User: The target is the toxin ParE1/3/4 from Gammaproteobacteria, and the site is a helical face of it. The binder is a nanobody.

Target sequence: MEYFVKIMPSAQENLEDIIYYIALDSPDRAASFAKDLVASISNTLSTLPEGGAKHKGNIRKISYRGYTAFYRVKKYEKLVEILHFVNLSKPLVNRGIDFERID

Starting nanobody: QLQLVESGGGLVQAGGSMRLSCAASRNIAGFVMGWHRQAPGKQRELVAKIFREKIDYADSVKGRFTISRDNTKNTVYLQMNSLKVEDTAVYYCAAFEIPTLKYYWGQGTQVTVSS

Predicted structure:
């Protein structure tokens, strides 16, 4: 049975920042990468919601091509909530993500 | 469809200043706006981009060029100071629409910096 995967507003903001980072430099890569990132993570989490590594508390993480999605699973609702996308391929730039707001 | 019209280019002496404008045919709030340039015989390169509060510049123009936007006029500007002969190029306004992933270009404006 598949879970519903929802990109929360904080993660949508992160996606816009990722798109901004690569847009205008490589517009075809920006569009393709953003689509592939969301599709790959959403498809995986819809069938394997607990497939990502534990991070802290009820938060899990899963990576795709240098980007990590932080998410939580709501088993009763059959729902996965993606809370953040982080660019771990640039460890000096965490984009000011406040992990205390994940809860 | 979005139309972009550049203006403000021309001839300027080295060390001088020039301001380019890019008028958009509709609201640009959902777009990554930017300037590219293409010098003769060279590939087109990004000069500056802006989205909301985020601004980035090519290393070659940092400290000399400033990108800004006026959402009420649907216009993006490039203020170019301390111009060098190597800044000579056709300057293109570009826009990338985040919801649709569509890319738009202006027709360009020539900037010529003489020594």
């Amino acid at each position: 049975m598949e879970y519903f995967v929802k990109i929360m507003p904080s993660a949508q903001e992160n996606l816009e920042d990722i798109i901004y980072y690569i847009a205008l430099d490589s517009p075809d890569r920006a569009a393709s990468f953003a689509k592939d990132l969301v599709a790959s993570i959403s498809n995986t989490l819809s069938t394997l919601p607990e497939g990502g590594a534990k991070h802290k508390g009820n938060i899990r993480k899963i990576s795709y091509r240098g980007y990590t999605a932080f998410y939580r699973v709501k088993k009763y609702e059959k729902l996965v909530e993606i809370l953040h996308f982080v660019n771990l391929s640039k460890p000096l730039v965490n984009r000011g993500i406040d992990f205390e707001r994940i809860d | 469809q979005l139309q972009l019209v550049e203006s403000g280019g021309g001839l300027v002496q080295a060390g001088g200043s020039m301001r380019l404008s890019c008028a958009a045919s509709r609201n640009i709030a959902g777009f990554v706006m930017g300037w590219h340039r293409q010098a003769p015989g060279k590939q087109r390169e990004l000069v500056a981009k802006i989205f909301r509060e985020k601004i980035d510049y090519a290393d070659s123009v940092k400290g000399r060029f400033t990108i800004s936007r006026d959402n009420t006029k649907n216009t993006v500007y490039l203020q170019m100071n301390s111009l060098k002969v190597e800044d000579t190029a056709v300057y293109y306004c570009a826009a990338f629409e985040i919801p649709t992933l569509k890319y738009y270009w202006g027709q360009g404006t020539q900037v010529t910096v003489s020594s």

How do they meet?

Advisor: All structures and binding effects here are computed predictions, not measurements. Numbering runs sequentially along each chain, without an antibody scheme. The binder's V32 in CDR1 and much of CDR2 surround target Y20, while binder R52 pairs with target E16. CDR3 lies over target E16, I19, P27 and A31, and framework L46 meets target L24. This design is the initial running best.

User: Would V32W+K54F make it bind any differently?

Advisor: Yes, more weakly, by prediction. Binder V32 and K54 both rest against target Y20, and the candidate has no reliable placement. Tryptophan may crowd that tyrosine, but the two substitutions cannot be judged separately.

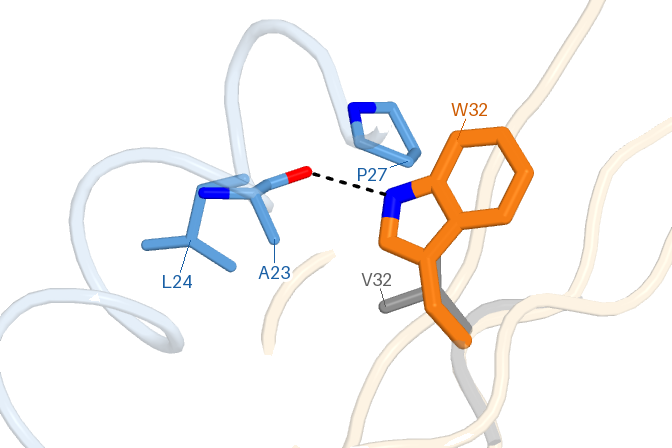
V32W near target A23, L24 and P27, with the old binder overlaid on the new pose, the old side chain gray, the new orange and target residues blue. These views use one predicted model apiece and draw its polar contacts as dashes; the text follows the consensus of the predictions, so the two can differ.

User: Is D56V+I98D predicted to strengthen or weaken binding?

Advisor: It is predicted to weaken it. Binder D56 hydrogen-bonds to target Y20, and I98 in CDR3 touches target E16 and I19. The new pose is uncertain, but valine has no polar side chain, and aspartate at 98 could repel E16.

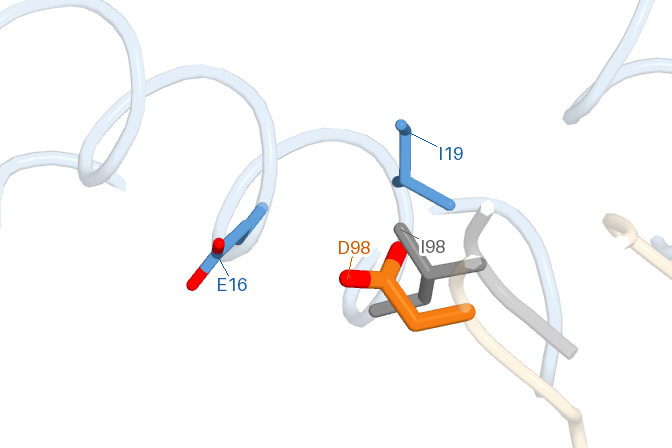
I98D beside target E16 and I19.

User: Would you expect F96N+I98L+Y103K, all in CDR3, to help engagement?

Advisor: No, I expect it to hinder engagement. The original residues cover target E16, I19 and P27, and no dependable arrangement emerges for their replacements. Trading rings for polar side chains plausibly suits this largely nonpolar patch poorly.

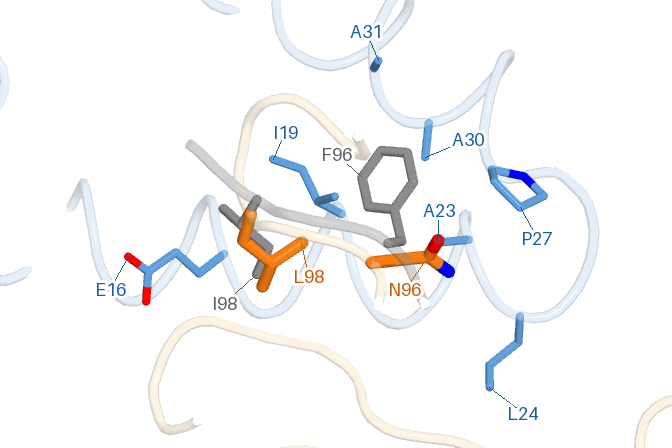
I98L and F96N with target E16, I19, A23, L24, P27, A30 and A31.

User: Does K54V+F96V make a better binder?

Advisor: No, a worse one in the predictions. Binder K54 lies against target Y20, and F96 against target I19. The shorter valines might not reach as well, though the candidate's position is too doubtful to tell.

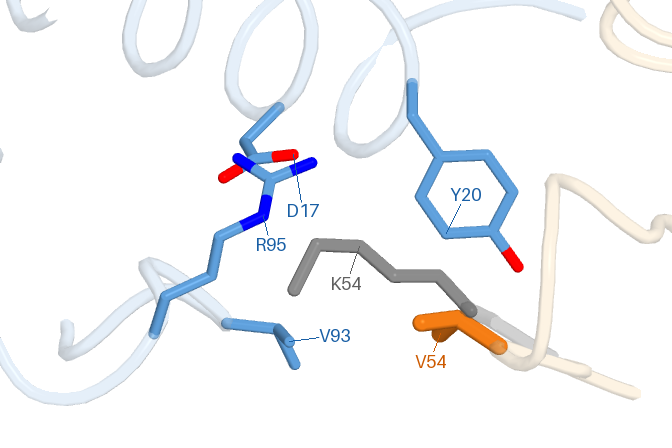
K54V with target D17, Y20, V93 and R95.

User: Would R52E+F96P bind any differently from the running best?

Advisor: Yes, computed binding is weaker. Binder R52 forms a salt bridge with target E16, so glutamate could bring like charges together. Proline removes the ring touching target I19 and constrains the CDR3 backbone. Either could matter, and the pose is unresolved.

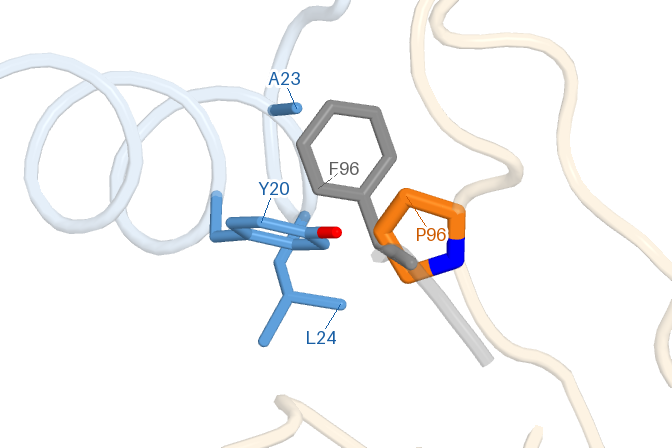
F96P near target Y20, A23 and L24, with the old binder overlaid on the new pose.

User: Is K49Y+D56Y, in CDR2, predicted to strengthen or weaken binding?

Advisor: The prediction is weaker binding. Binder K49 hydrogen-bonds to the backbone of target Y20, and D56 also bonds to that residue. The candidate cannot be placed with confidence; perhaps bulky rings cannot reproduce that polar geometry.

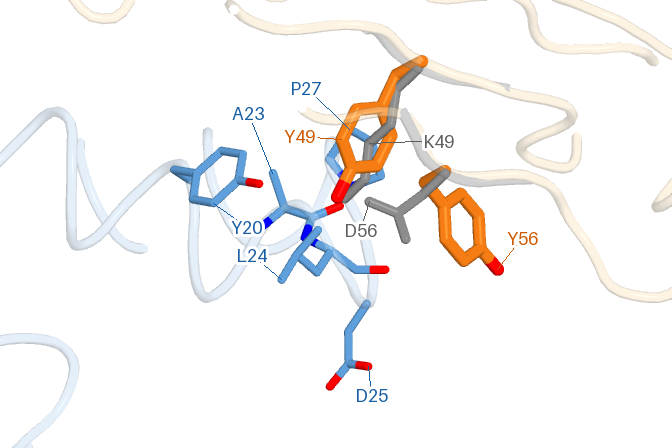
K49Y and D56Y near target Y20, A23, L24, D25 and P27, with the old binder overlaid on the new pose.

User: Would you expect F51S+Y103N to help?

Advisor: No, it is expected to hinder binding. Binder F51 leans on target E16 and Y20, and Y103 on target P27. Small polar replacements probably give up packing surface in both loops, although their contacts cannot be reliably assigned.

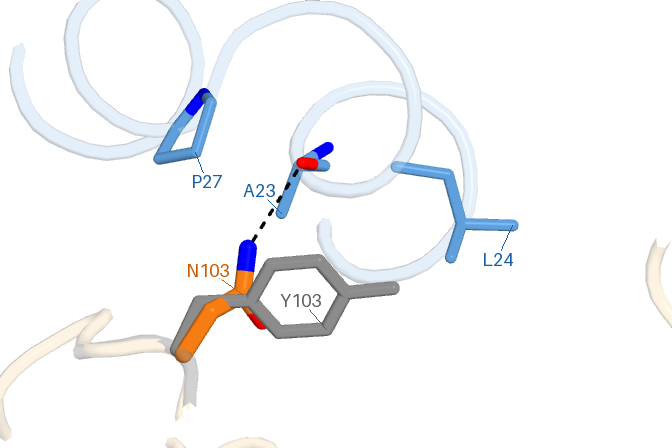
Y103N near target A23, L24 and P27, with the old binder overlaid on the new pose.

User: Does K54R+L101M improve the binder?

Advisor: No, predicted binding is about the same. Binder R54 keeps lysine's contacts with target Y20 and adds a salt bridge to target D17. In CDR3, M101 touches target I19 as well as leucine's partner A31, and binder V32 gains target A23. These extra contacts bring no clear benefit, so the starting design remains the running best.

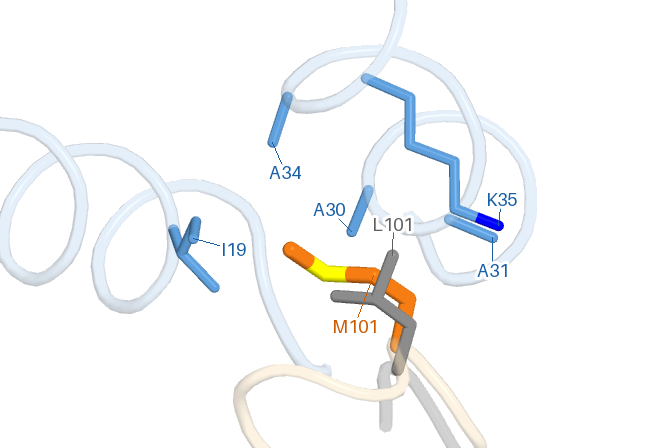
L101M with target I19, A30, A31, A34 and K35.

User: Would K49V+D56N change how well it binds?

Advisor: Yes, it is modelled to bind more weakly. Both binder positions originally hydrogen-bond to target Y20. Valine loses lysine's amine and asparagine loses aspartate's charge, which may disturb that network, but there is no trustworthy pose to confirm it.

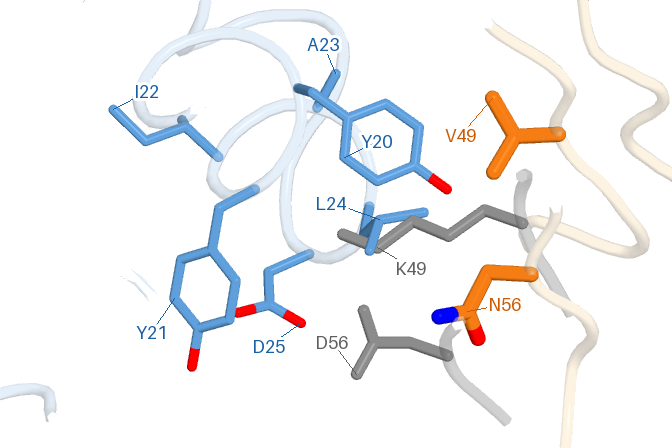
K49V and D56N with target Y20, Y21, I22, A23, L24 and D25.

User: Is F96L+I98M+L101Y predicted to strengthen or weaken binding?

Advisor: It is predicted to strengthen it greatly, making this the running best. In CDR3, position 96 shifts from target I19 to A31, M98 retains target E16 and I19, and Y101 reaches beyond target A31 to A34 and K35. Binder Y103 also gains target D28. Broader coverage of the helix is a plausible reason, though credit belongs to the whole set.

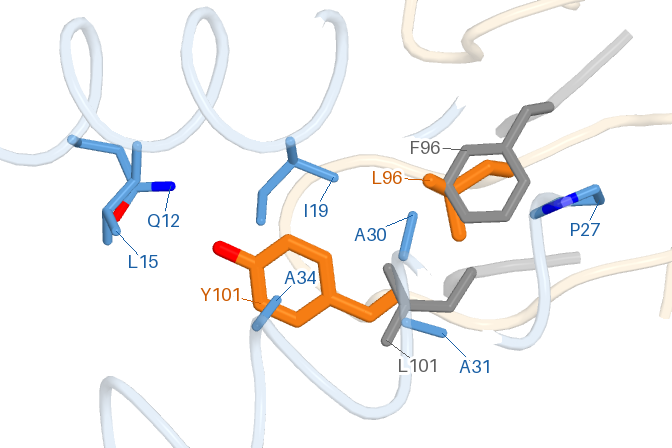
L101Y and F96L with target Q12, L15, I19, P27, A30, A31 and A34.

User: Would you expect K49E+R52S+D56Y to help that design engage?

Advisor: No, I expect it to hinder engagement severely. It replaces the CDR2 side chains that hydrogen-bond to target Y20 and pair with target E16, and no convincing pose remains. Losing positive charge near acidic target residues may contribute.

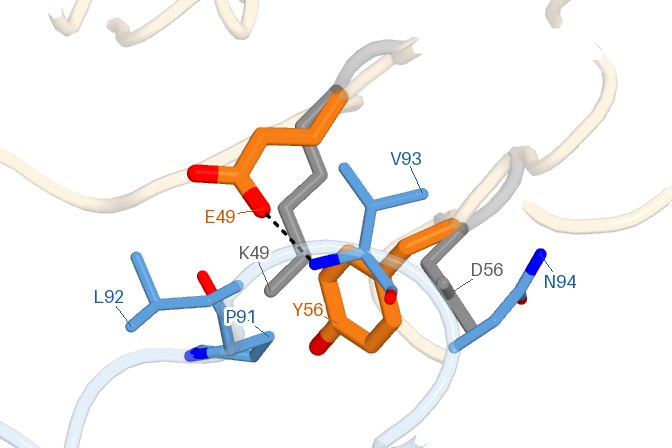
K49E and D56Y near target P91, L92, V93 and N94, with the old binder overlaid on the new pose.

User: Does V32L+Y103V make a better binder?

Advisor: Yes, a far better one by prediction, and it becomes the running best. Binder L32 meets target Y20 as valine did, while V103 keeps target P27 and D28 but gives up A31. Framework H36 now touches target P27, and binder L96 gains target I19 and P27, although the backbone of binder K49 loses its bond to Y20. The smaller residue at 103 may let its neighbours close around P27, or leucine may fit Y20 better.

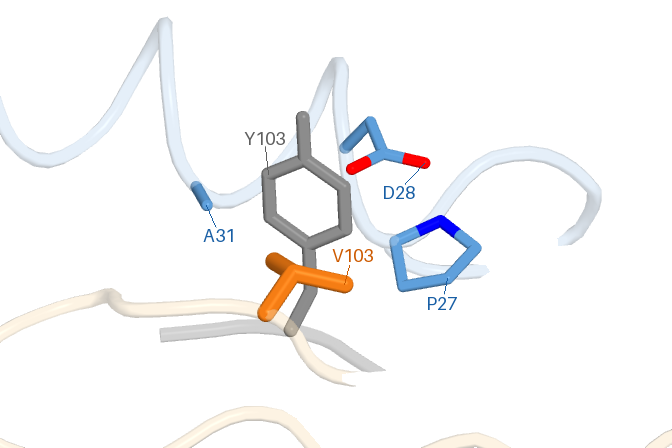
Y103V with target P27, D28 and A31.

User: Would K54W+I55L+V103H bind any differently from the running best?

Advisor: Yes, far more weakly in the predictions. Binder K54 now has a salt bridge to target D17, the backbones of K54 and I55 bond to target Y20, and V103 sits against target P27 and D28. The candidate's placement is uncertain, but tryptophan cannot keep that salt bridge, which may explain part of the loss.

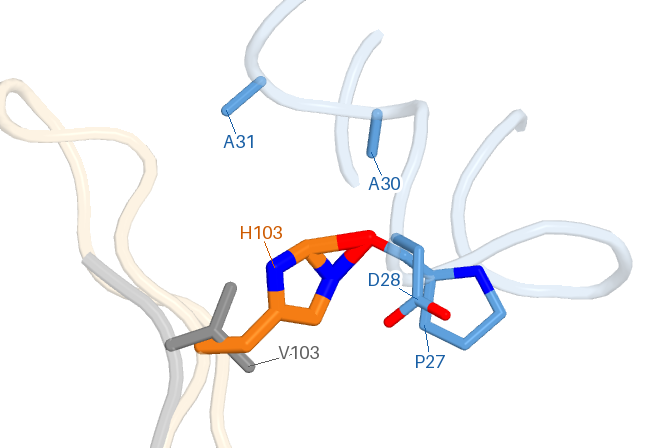
V103H near target P27, D28, A30 and A31, with the old binder overlaid on the new pose.

User: Is I55L+Y101T predicted to strengthen or weaken binding?

Advisor: It is predicted to weaken it sharply. The binder sits differently, and position 55 loses its backbone bond to target Y20. Where binder Y101 spans target A31, A34 and K35, threonine touches I19, A30 and A31 and bonds to the backbone of target P27. These contacts apparently do not compensate for the original fit.

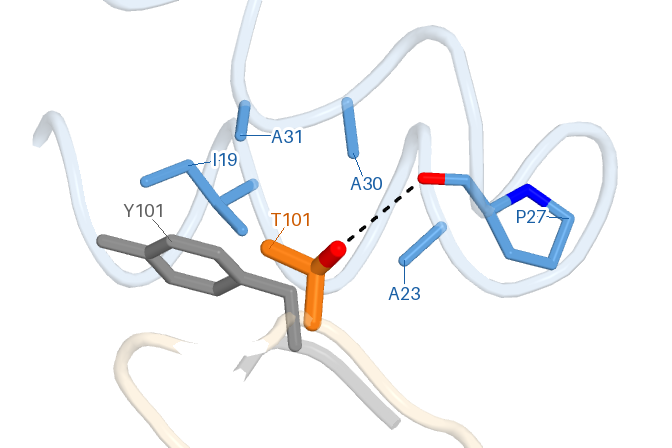
Y101T near target I19, A23, P27, A30 and A31, with the old binder overlaid on the new pose.

User: Would you expect L32V+E97D+K102R to help?

Advisor: No, it is expected to hinder binding greatly. Binder position 32 still touches target Y20, and CDR3 positions 97 and 102 have no consistent target contact before or after, yet the pose changes. The contacts do not explain this result, and the return to valine is not isolated.

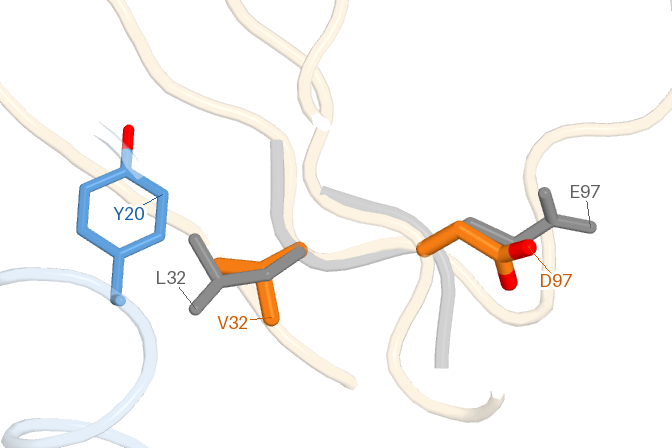
L32V and E97D with target Y20, the old binder overlaid on the new pose.

User: Does R52L+L96Q make a better binder?

Advisor: No, a far worse one, as computed. Leucine cannot replace binder R52's salt bridge to target E16, and glutamine puts an amide where L96 nestles among target I19, P27 and A31. Both look like chemical mismatches, though the new arrangement is unreliable.

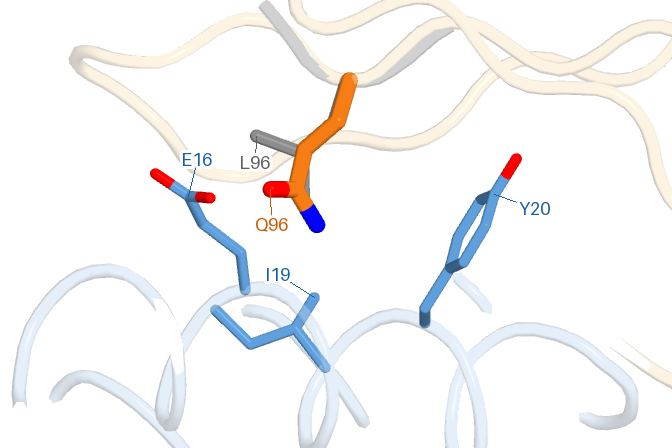
L96Q near target E16, I19 and Y20, with the old binder overlaid on the new pose.

User: Would D56I+A94Y change binding?

Advisor: Yes, predicted binding is much weaker. Binder I56 keeps the backbone bond to target Y20 and adds packing against target Y21 and L24, but aspartate's side-chain hydrogen bond is gone. At the base of CDR3, Y94 rests against target P27, which alanine only grazes. The lost bond or the added bulk may outweigh the new packing.

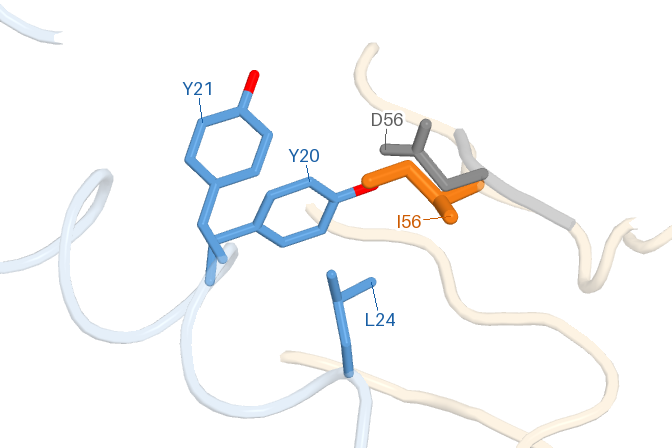
D56I with target Y20, Y21 and L24.

User: Is P99T+K102D, in CDR3, predicted to strengthen or weaken binding?

Advisor: It is predicted to strengthen it, and becomes the running best. Binder T99 only brushes target Q12, as proline did, and D102 just reaches target K35, where lysine had no consistent contact. However, the backbone of binder M98 gains a hydrogen bond to Q12, and Y101 adds target I19 and V38. Removing proline may let the loop settle, and a negative charge may suit K35.

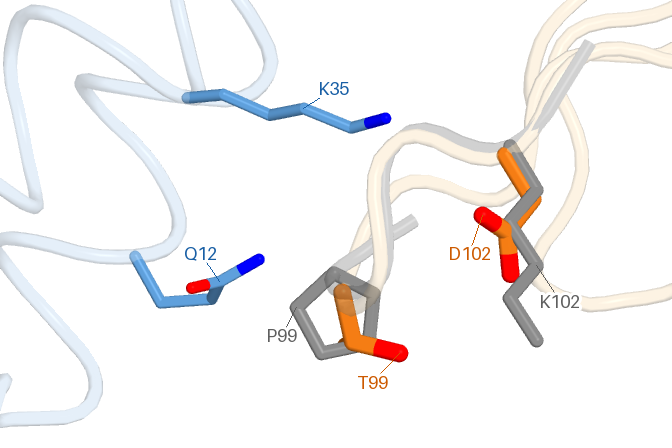
P99T and K102D with target Q12 and K35.

User: Would you expect F51M+A94M to help engagement?

Advisor: No, I expect it to hinder engagement, so the running best stands. Binder M51 keeps phenylalanine's partners, target E16 and Y20, and M94 meets target P27 more fully than alanine. But framework W105 loses a hydrogen bond to target D28, perhaps because of the bulk at 94. Losing the ring at 51 could also matter.

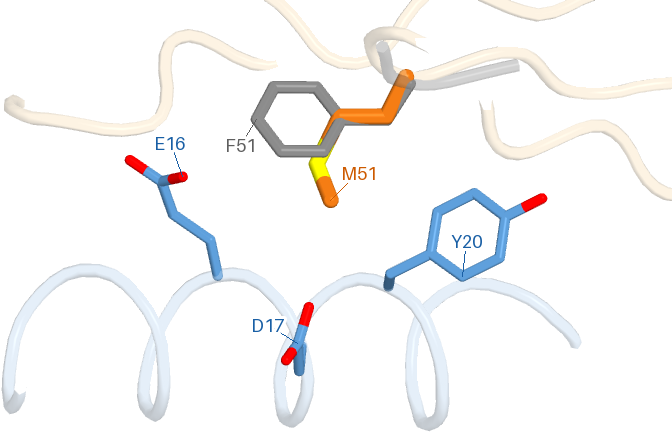
F51M with target E16, D17 and Y20.

User: Which design is best overall?

Advisor: The one carrying V32L+F96L+I98M+P99T+L101Y+K102D+Y103V. It is predicted to bind far better than the start, with a confidently modelled interface.

Final sequence: QLQLVESGGGLVQAGGSMRLSCAASRNIAGFLMGWHRQAPGKQRELVAKIFREKIDYADSVKGRFTISRDNTKNTVYLQMNSLKVEDTAVYYCAALEMTTYDVYWGQGTQVTVSS

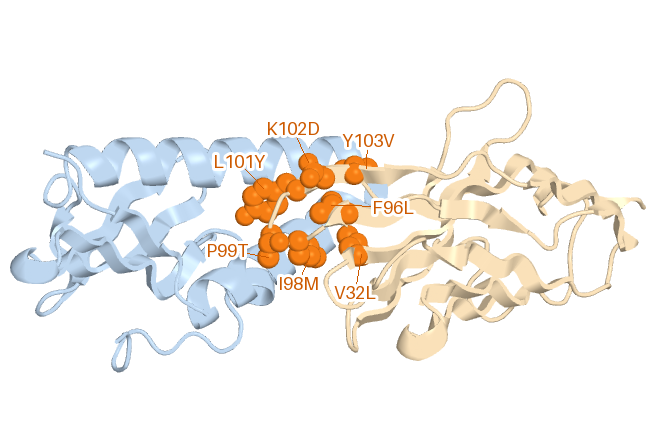
The whole final complex, with the target pale blue, the binder pale orange and side chains that differ from the start as orange spheres.

User: What does this target want from a binder?

Advisor: The predictions favor enclosing target Y20 with binder L32, F51 and a hydrogen-bonding network from K49, D56 and the backbone of positions 54 to 56. Beside it, positive side chains at binder 52 and 54 complement target E16 and D17.

Across target I19, P27 and A31, they favor nonpolar packing from binder L96, M98 and a compact V103, with the large ring of Y101 extending to target A34, K35 and V38. Binder T99 and D102 are favored as a pair despite little direct contact, and framework H36, L46 and W105 complete the interface.

They disfavor candidates that remove the polar side chains of CDR2, put polar residues at binder 96 or an acid at 98, or enlarge A94. Because substitutions always come in groups, these preferences are inferences, and added contacts alone do not ensure stronger predicted binding.